# Shaping a nanobody against MmlI

The nanobody studied here covers a mostly helical patch, with an adjoining loop, on 4-methylmuconolactone methylisomerase (MmlI) from Cupriavidus. The patch mixes charged and nonpolar side chains. All structures and binding outcomes below are computed, not measured.

Target sequence: MIRMLYLLVKPEGMSDDTFRAECLRHDEMSRGVPGLHKYEVRLVAEQPTDTHVPFFDIGHVDAIGECWFENEAAYESYLASDIRKEWFEHGKTFIGQLKPFRTAPVSGDDNVAG

Starting nanobody, numbered sequentially: EVQLLESGGGLVQPGGSLRLSCAASGRTSIILNMAWFRQAPGKERELVSEIWGNGYIDYADSVKGRFTISRDNSKNTLYLQMNSLKPEDTAVYYCNARTFYDGEFREYWGQGTLVTVSS

Folding the sequences together gives this model.
Amino acid sequence: MIRMLYLLVKPEGMSDDTFRAECLRHDEMSRGVPGLHKYEVRLVAEQPTDTHVPFFDIGHVDAIGECWFENEAAYESYLASDIRKEWFEHGKTFIGQLKPFRTAPVSGDDNVAG
Amino acid sequence: EVQLLESGGGLVQPGGSLRLSCAASGRTSIILNMAWFRQAPGKERELVSEIWGNGYIDYADSVKGRFTISRDNSKNTLYLQMNSLKPEDTAVYYCNARTFYDGEFREYWGQGTLVTVSS
């Protein structure tokens, strides 16, 4: 599977309650997005700083999102869909900053057609 | 706007089968999910099955294993294959679609098609 990870920061002045409600709405909409196998969003409860290795500061983060795609064809279908465009327009109303990562498994391959 | 046109209802004996169709037209590219609902005389309308744009499917407990929902995206048509029909499946069946566009959720209904399972 192709897995995209996102760090989310809410807009300046948005309440935690409003941000949480919009995350729920975004999650509900995600089931309507073609090619998107799964979407998950989790709120950041805390950002611990006491680690057994040197601390790496990424700044404040409000939520972590993740998208799963079965393969490259599903990902391309997703990118082209009108529902994804509307889903991203909704995202612009409650996401102030976004940092995406395309990830790979430690072992095995992402399932790529061909 | 989305328009929904249902077909395939009728009279069938217990144990029989029917296939319902719902053709969607208009702004179909923004449909989040489509569903079948039914309403029996003297009862409230209930969800029978739904299918979402990402392929998620759900069924009411009373129809699991007997009914199969599917969608042909190339034809924008929703189907309900109803097998092992029982008298309690007698109802008007409605096609439903939900959309999200320009910040608004909208819901659309077909006119309904009658299914009668006569014992």

Each round mutates the reference, the best design so far. Only a predicted improvement replaces it.

## Round 1

Problem: In the binder's CDR1, Ser29 hydrogen-bonds to target Asp82. In CDR2, Gly53 makes a backbone hydrogen bond with target Arg31. What does S29F/G53I do?

Solution: The variant is predicted to bind far worse, and the model cannot place it reliably. Added bulk may crowd either site, but the mutations cannot be judged separately.

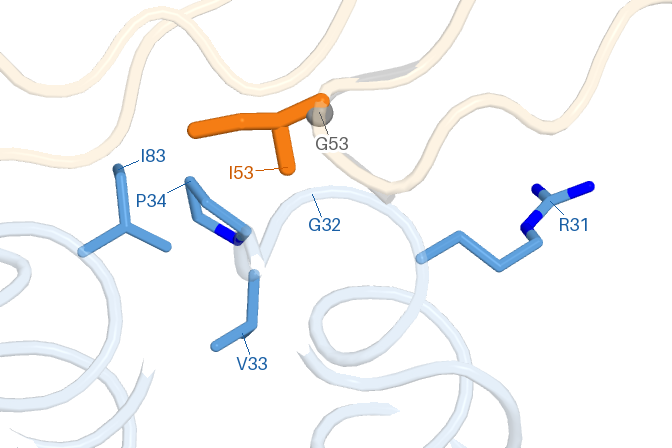
G53I overlaid on the earlier pose near Arg31, Gly32 and Pro34, with the old side chain gray, the new one orange and target residues blue. In every panel, a dashed line is a polar contact in that particular model; the discussion ignores those that don't recur across predictions.

## Round 2

Problem: Binder Ile31, in CDR1, only grazes target Gly32 and Ile83. How does I31S fare?

Solution: A large loss is predicted, with no dependable pose. Such faint contacts do not explain it; isoleucine may support the loop's own shape.

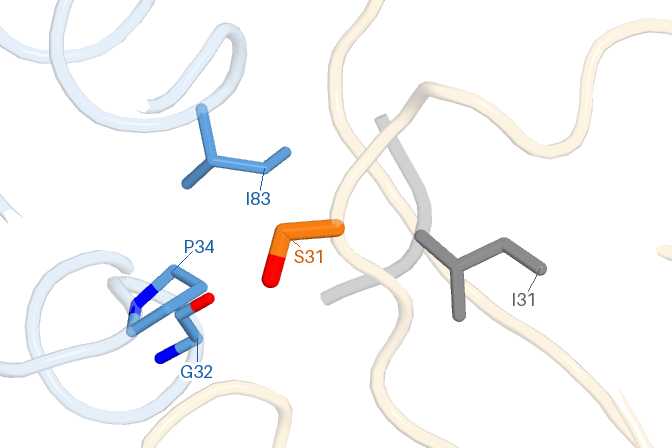
I31S overlaid on the earlier pose, near target Gly32, Pro34 and Ile83.

## Round 3

Problem: Binder Ile30 (CDR1) rests against target Ile83, and Tyr56 (CDR2) brushes target Arg31. What follows from I30V/Y56D?

Solution: The pair is predicted to improve binding and enters the reference. Val30 only skims target Asp82, Ile83 and Glu86, while Asp56 forms a salt bridge with Arg31, as does the binder's unchanged Asp58. Charge pairing is the likely benefit, though neither mutation is tested alone.

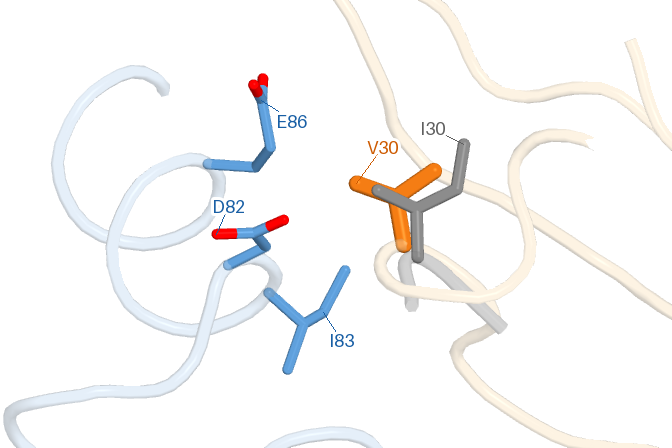
I30V beside target Asp82, Ile83 and Glu86.

## Round 4

Problem: Binder Asp58, in CDR2, now pairs with target Arg31. What does the longer acid in D58E do?

Solution: Predicted binding is about the same, so Asp58 stays. Glutamate keeps the salt bridge, suggesting that the flexible arginine accommodates either length.

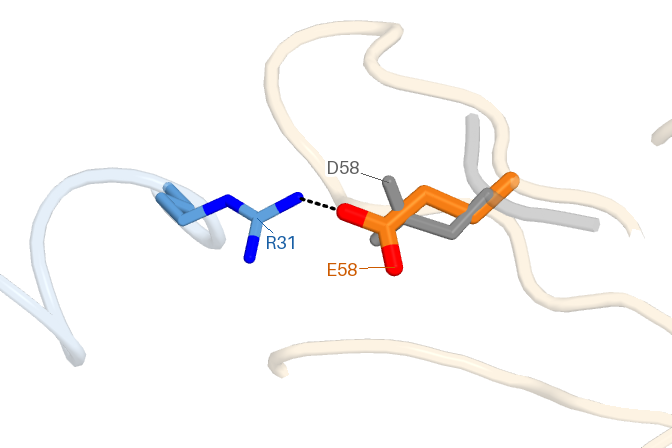
D58E beside target Arg31.

## Round 5

Problem: Binder Gly53 bonds to target Arg31 through its backbone. What is the effect of G53M?

Solution: The variant is less likely to bind, by the model. Met53 keeps the bond and adds packing against target Gly32 and Pro34. Those contacts may not repay the crowding or backbone strain of replacing glycine.

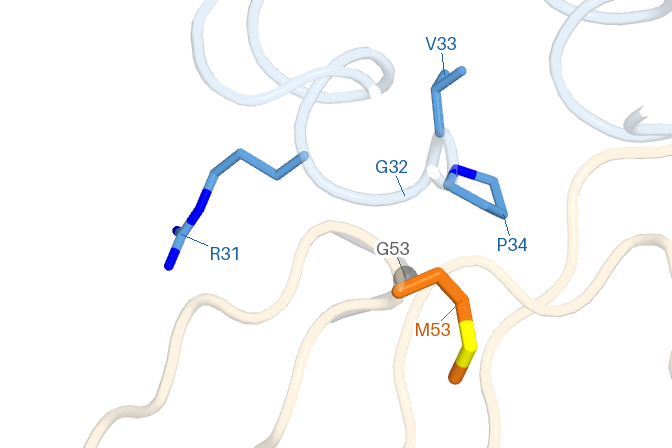
G53M near target Arg31, Gly32 and Pro34.

## Round 6

Problem: In CDR3, binder Phe100 lies against target Met29, Glu86 and His90. How does F100Y compare?

Solution: It brings a predicted gain and is carried forward. Tyr100 touches the same residues, so the contacts leave the gain unexplained. Its hydroxyl may suit the polar surroundings of Glu86 and His90.

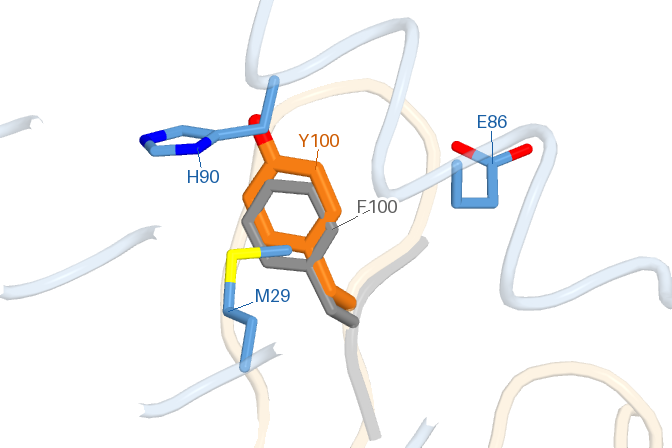
F100Y among target Met29, Glu86 and His90.

## Round 7

Problem: Binder Phe105, also in CDR3, leans on target Arg25 and Met29. What happens with F105V?

Solution: The design is predicted to bind better and becomes the reference. Val105 has no lasting contact with the target, but binder Ser29 gains a backbone hydrogen bond with target Ile83, and Val30 settles against Asp82. Removing the ring may let CDR1 seat more closely.

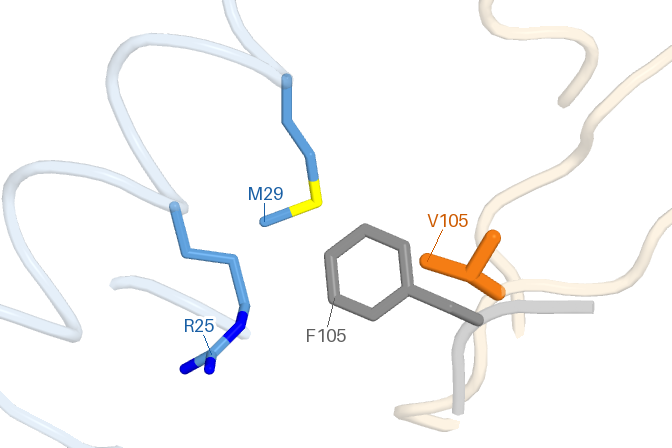
F105V near target Arg25 and Met29.

## Round 8

Problem: Binder Leu32 (CDR1) nestles against target Met29, Gly32 and Ile83, while Tyr101 (CDR3) covers target Glu86. What does L32I/Y101R yield?

Solution: The predicted loss is large. Ile32 no longer reaches Met29, and Arg101 touches Glu86 without a salt bridge. Binder Asp102 sits close to the like-charged Glu86, Val30 shifts from Asp82 to Ile83, Tyr100 leaves His90, and Ser29 loses its backbone bond. Either mutation could cause this apparent slippage.

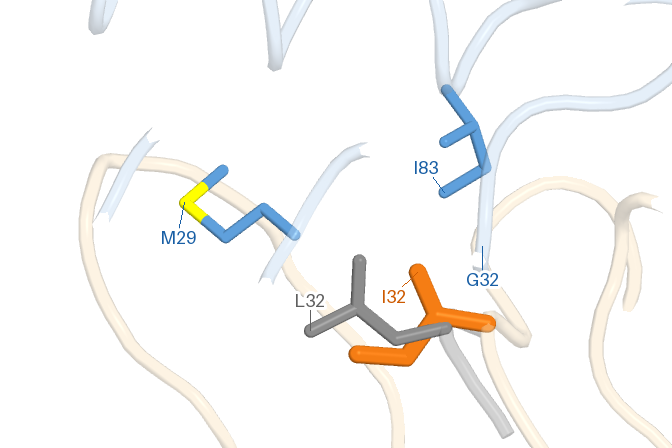
L32I beside target Met29, Gly32 and Ile83.

## Round 9

Problem: Binder Val30 contacts target Asp82, and Leu32 sits on Met29, Gly32 and Ile83. What comes of V30F/L32N?

Solution: Binding is predicted to be greatly impaired. Phe30 touches Asp82 and Glu86, while Asn32 trades leucine's packing for a hydrogen bond to the Gly32 backbone. Binder Ser29 loses its bond to Ile83, and Tyr100 loses His90. A polar residue probably suits this greasy spot poorly, though Phe30 may share the blame.

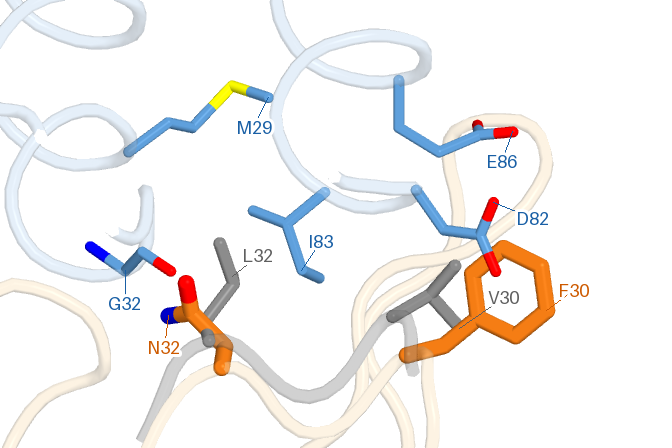
V30F/L32N near target Met29, Gly32, Asp82, Ile83 and Glu86.

## Round 10

Problem: Binder Asn54, in CDR2, lies against target Arg31 and bonds to its backbone. How does N54Q do?

Solution: The model makes it far less likely to bind. Gln54 keeps both interactions and adds hydrogen bonds to the backbone of target Leu36 and His37, so the contacts offer no explanation. Asparagine may better support the turn in this loop.

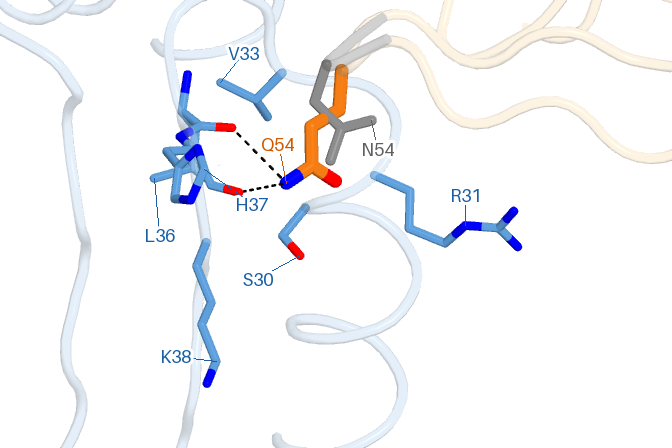
N54Q near target Arg31, Leu36 and His37.

## Round 11

Problem: The ring of binder Tyr100 meets target Met29, Glu86 and His90. What results from Y100R?

Solution: It is predicted to bind much worse. Arg100 still touches Met29 and Glu86, but loses His90 and approaches the target's positive Arg25. CDR1 loosens too, giving up its backbone bond to Ile83 and its packing from Val30 to Asp82 and Leu32 to Met29. Repulsion and the missing ring plausibly both contribute.

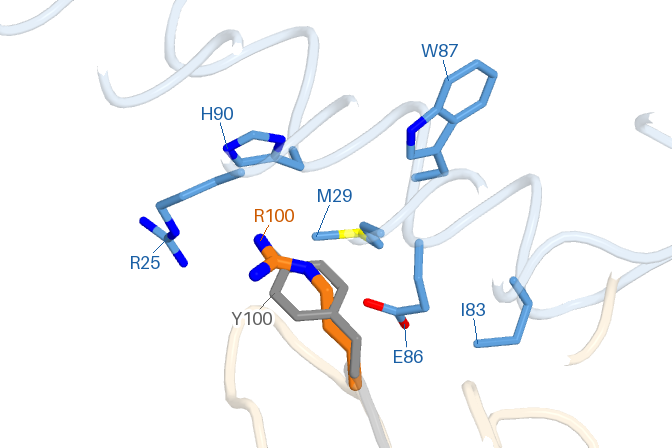
Y100R among target Arg25, Met29, Glu86 and His90.

## Round 12

Problem: Y100G removes the binder side chain that spans target Met29, Glu86 and His90. What is the outcome?

Solution: A large predicted loss follows. Gly100 hardly reaches Met29, Ile83 or Glu86. Binder Val30 moves from Asp82 to Ile83, and Ser29's backbone bond disappears. The ring probably fills space that steadies the wider interface.

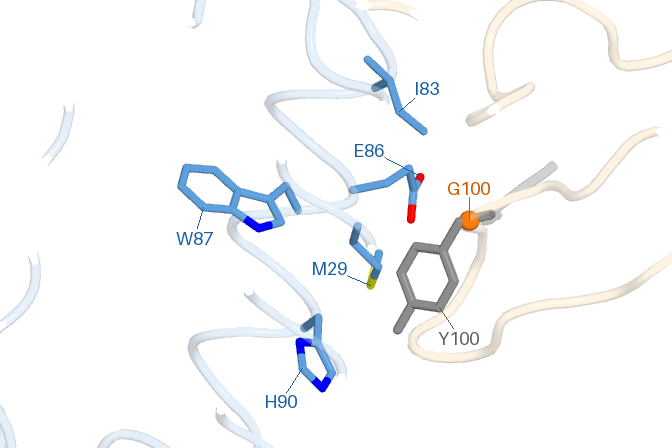
Y100G near target Met29, Ile83, Glu86 and His90.

## Round 13

Problem: Binder Asp58 still pairs with target Arg31. How does D58E behave now that the reference carries Tyr100 and Val105?

Solution: Again the prediction is essentially unchanged, and Asp58 remains. Glu58 preserves the salt bridge, so charge seems to matter more than length here.

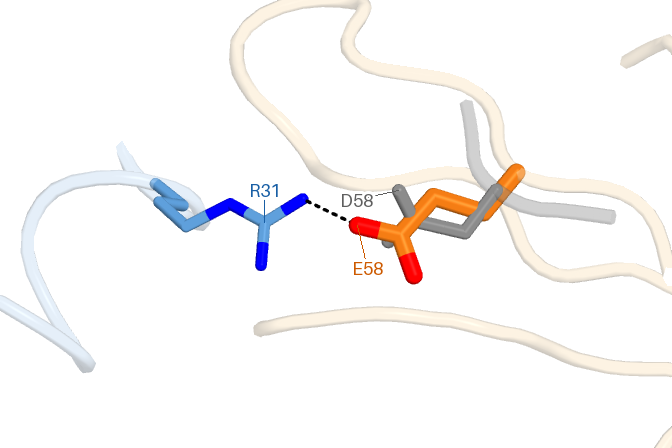
D58E and target Arg31.

## Round 14

Problem: Binder Gly53 lies backbone to backbone with target Arg31. What does G53L do?

Solution: It is predicted to impair binding severely, and no trustworthy pose emerges. The site appears tight: flexible, unbranched methionine squeezes in at a cost, whereas branched leucine may not fit at all.

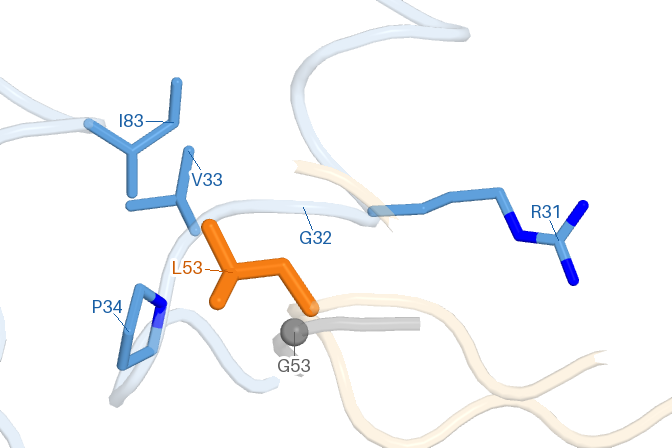
G53L overlaid on the earlier pose, near target Arg31, Gly32 and Pro34.

## Round 15

Problem: Binder Tyr100 rests on target Met29, Glu86 and His90. With Val105 present, what does Y100F change?

Solution: The variant is predicted to bind worse. Phe100 keeps the same partners, but binder Ser29 loses its backbone bond with target Ile83. As in round 6, the hydroxyl seems useful, though no hydrogen bond from it is evident.

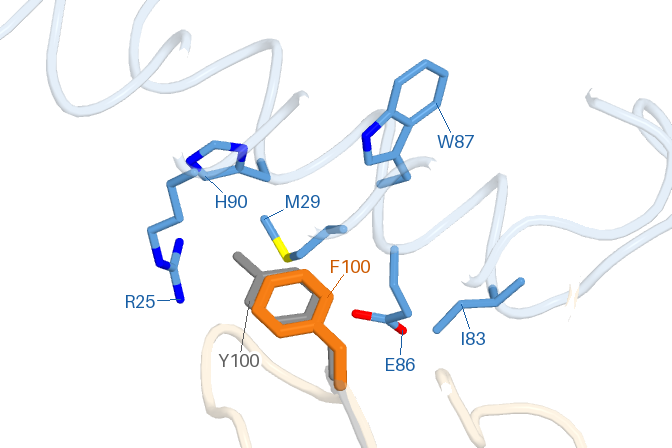
Y100F among target Met29, Glu86 and His90.

## Round 16

Problem: Binder Ser29 touches and hydrogen-bonds to target Asp82, and its backbone bonds with that of Ile83. How does S29W fare?

Solution: By the model, it is much less likely to bind. Trp29 lies against Asp82 but makes neither bond, and binder Val30 loses its hold on Asp82. The large ring probably pushes the loop away.

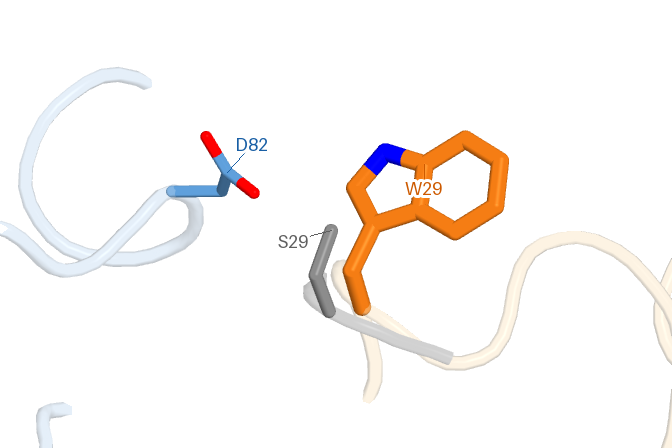
S29W beside target Asp82.

## Round 17

Problem: S29R places a positive charge where binder Ser29 bonds to target Asp82 and Ile83. What happens?

Solution: The result is a predicted loss. Arg29 touches Asp82 and forms a salt bridge with it, but the Ile83 bond and Val30's packing are gone. Charge pairing may soften the cost of bulk relative to tryptophan, without matching serine's close fit.

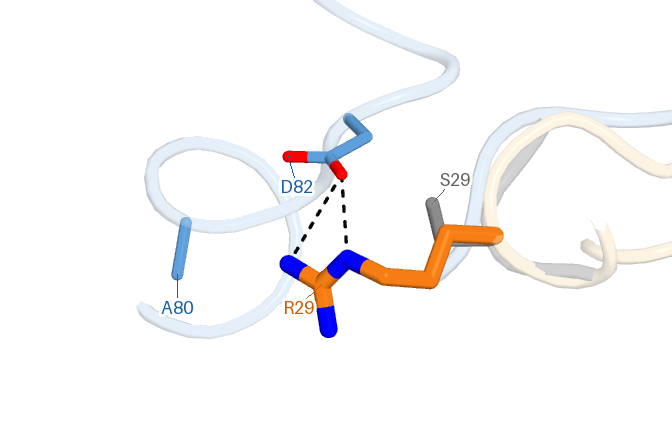
S29R near target Ala80 and Asp82.

## What the target wants

The best design carries I30V/Y56D/F100Y/F105V. It is predicted to bind far better than the start, with a confidently modelled interface.

Final sequence: EVQLLESGGGLVQPGGSLRLSCAASGRTSVILNMAWFRQAPGKERELVSEIWGNGDIDYADSVKGRFTISRDNSKNTLYLQMNSLKPEDTAVYYCNARTYYDGEVREYWGQGTLVTVSS

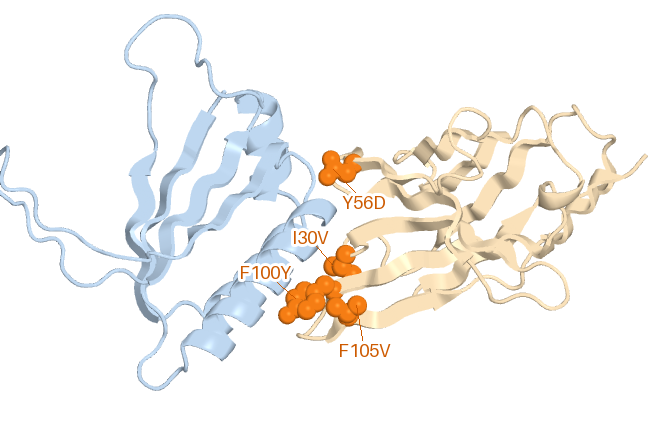
The final complex, with the target pale blue, the binder pale orange and side chains that differ from the start as orange spheres.

Around target Arg31, the predictions favor acidic side chains: aspartate at binder position 56 and either acid at 58. Binder Trp52 packs against the same arginine, while Gly53 and Asn54 bond to its backbone and are best left unenlarged.

Near target Asp82 and Ile83, they favor a small hydrogen-bonding serine at binder position 29 and retention of Ile31. Val30 and the nonpolar Leu32 complete this contact, though their alternatives appear only in paired mutations.

Across target Met29, Glu86 and His90, they favor an aromatic ring at binder position 100, preferably tyrosine, with Tyr101 and the Asp102 backbone also engaging Glu86. Position 105 does better with valine than phenylalanine.

The predictions disfavor bulk at binder positions 29 and 53, glutamine at 54, and arginine or glycine at 100. A new contact is no guarantee of a predicted gain, especially when it displaces CDR1.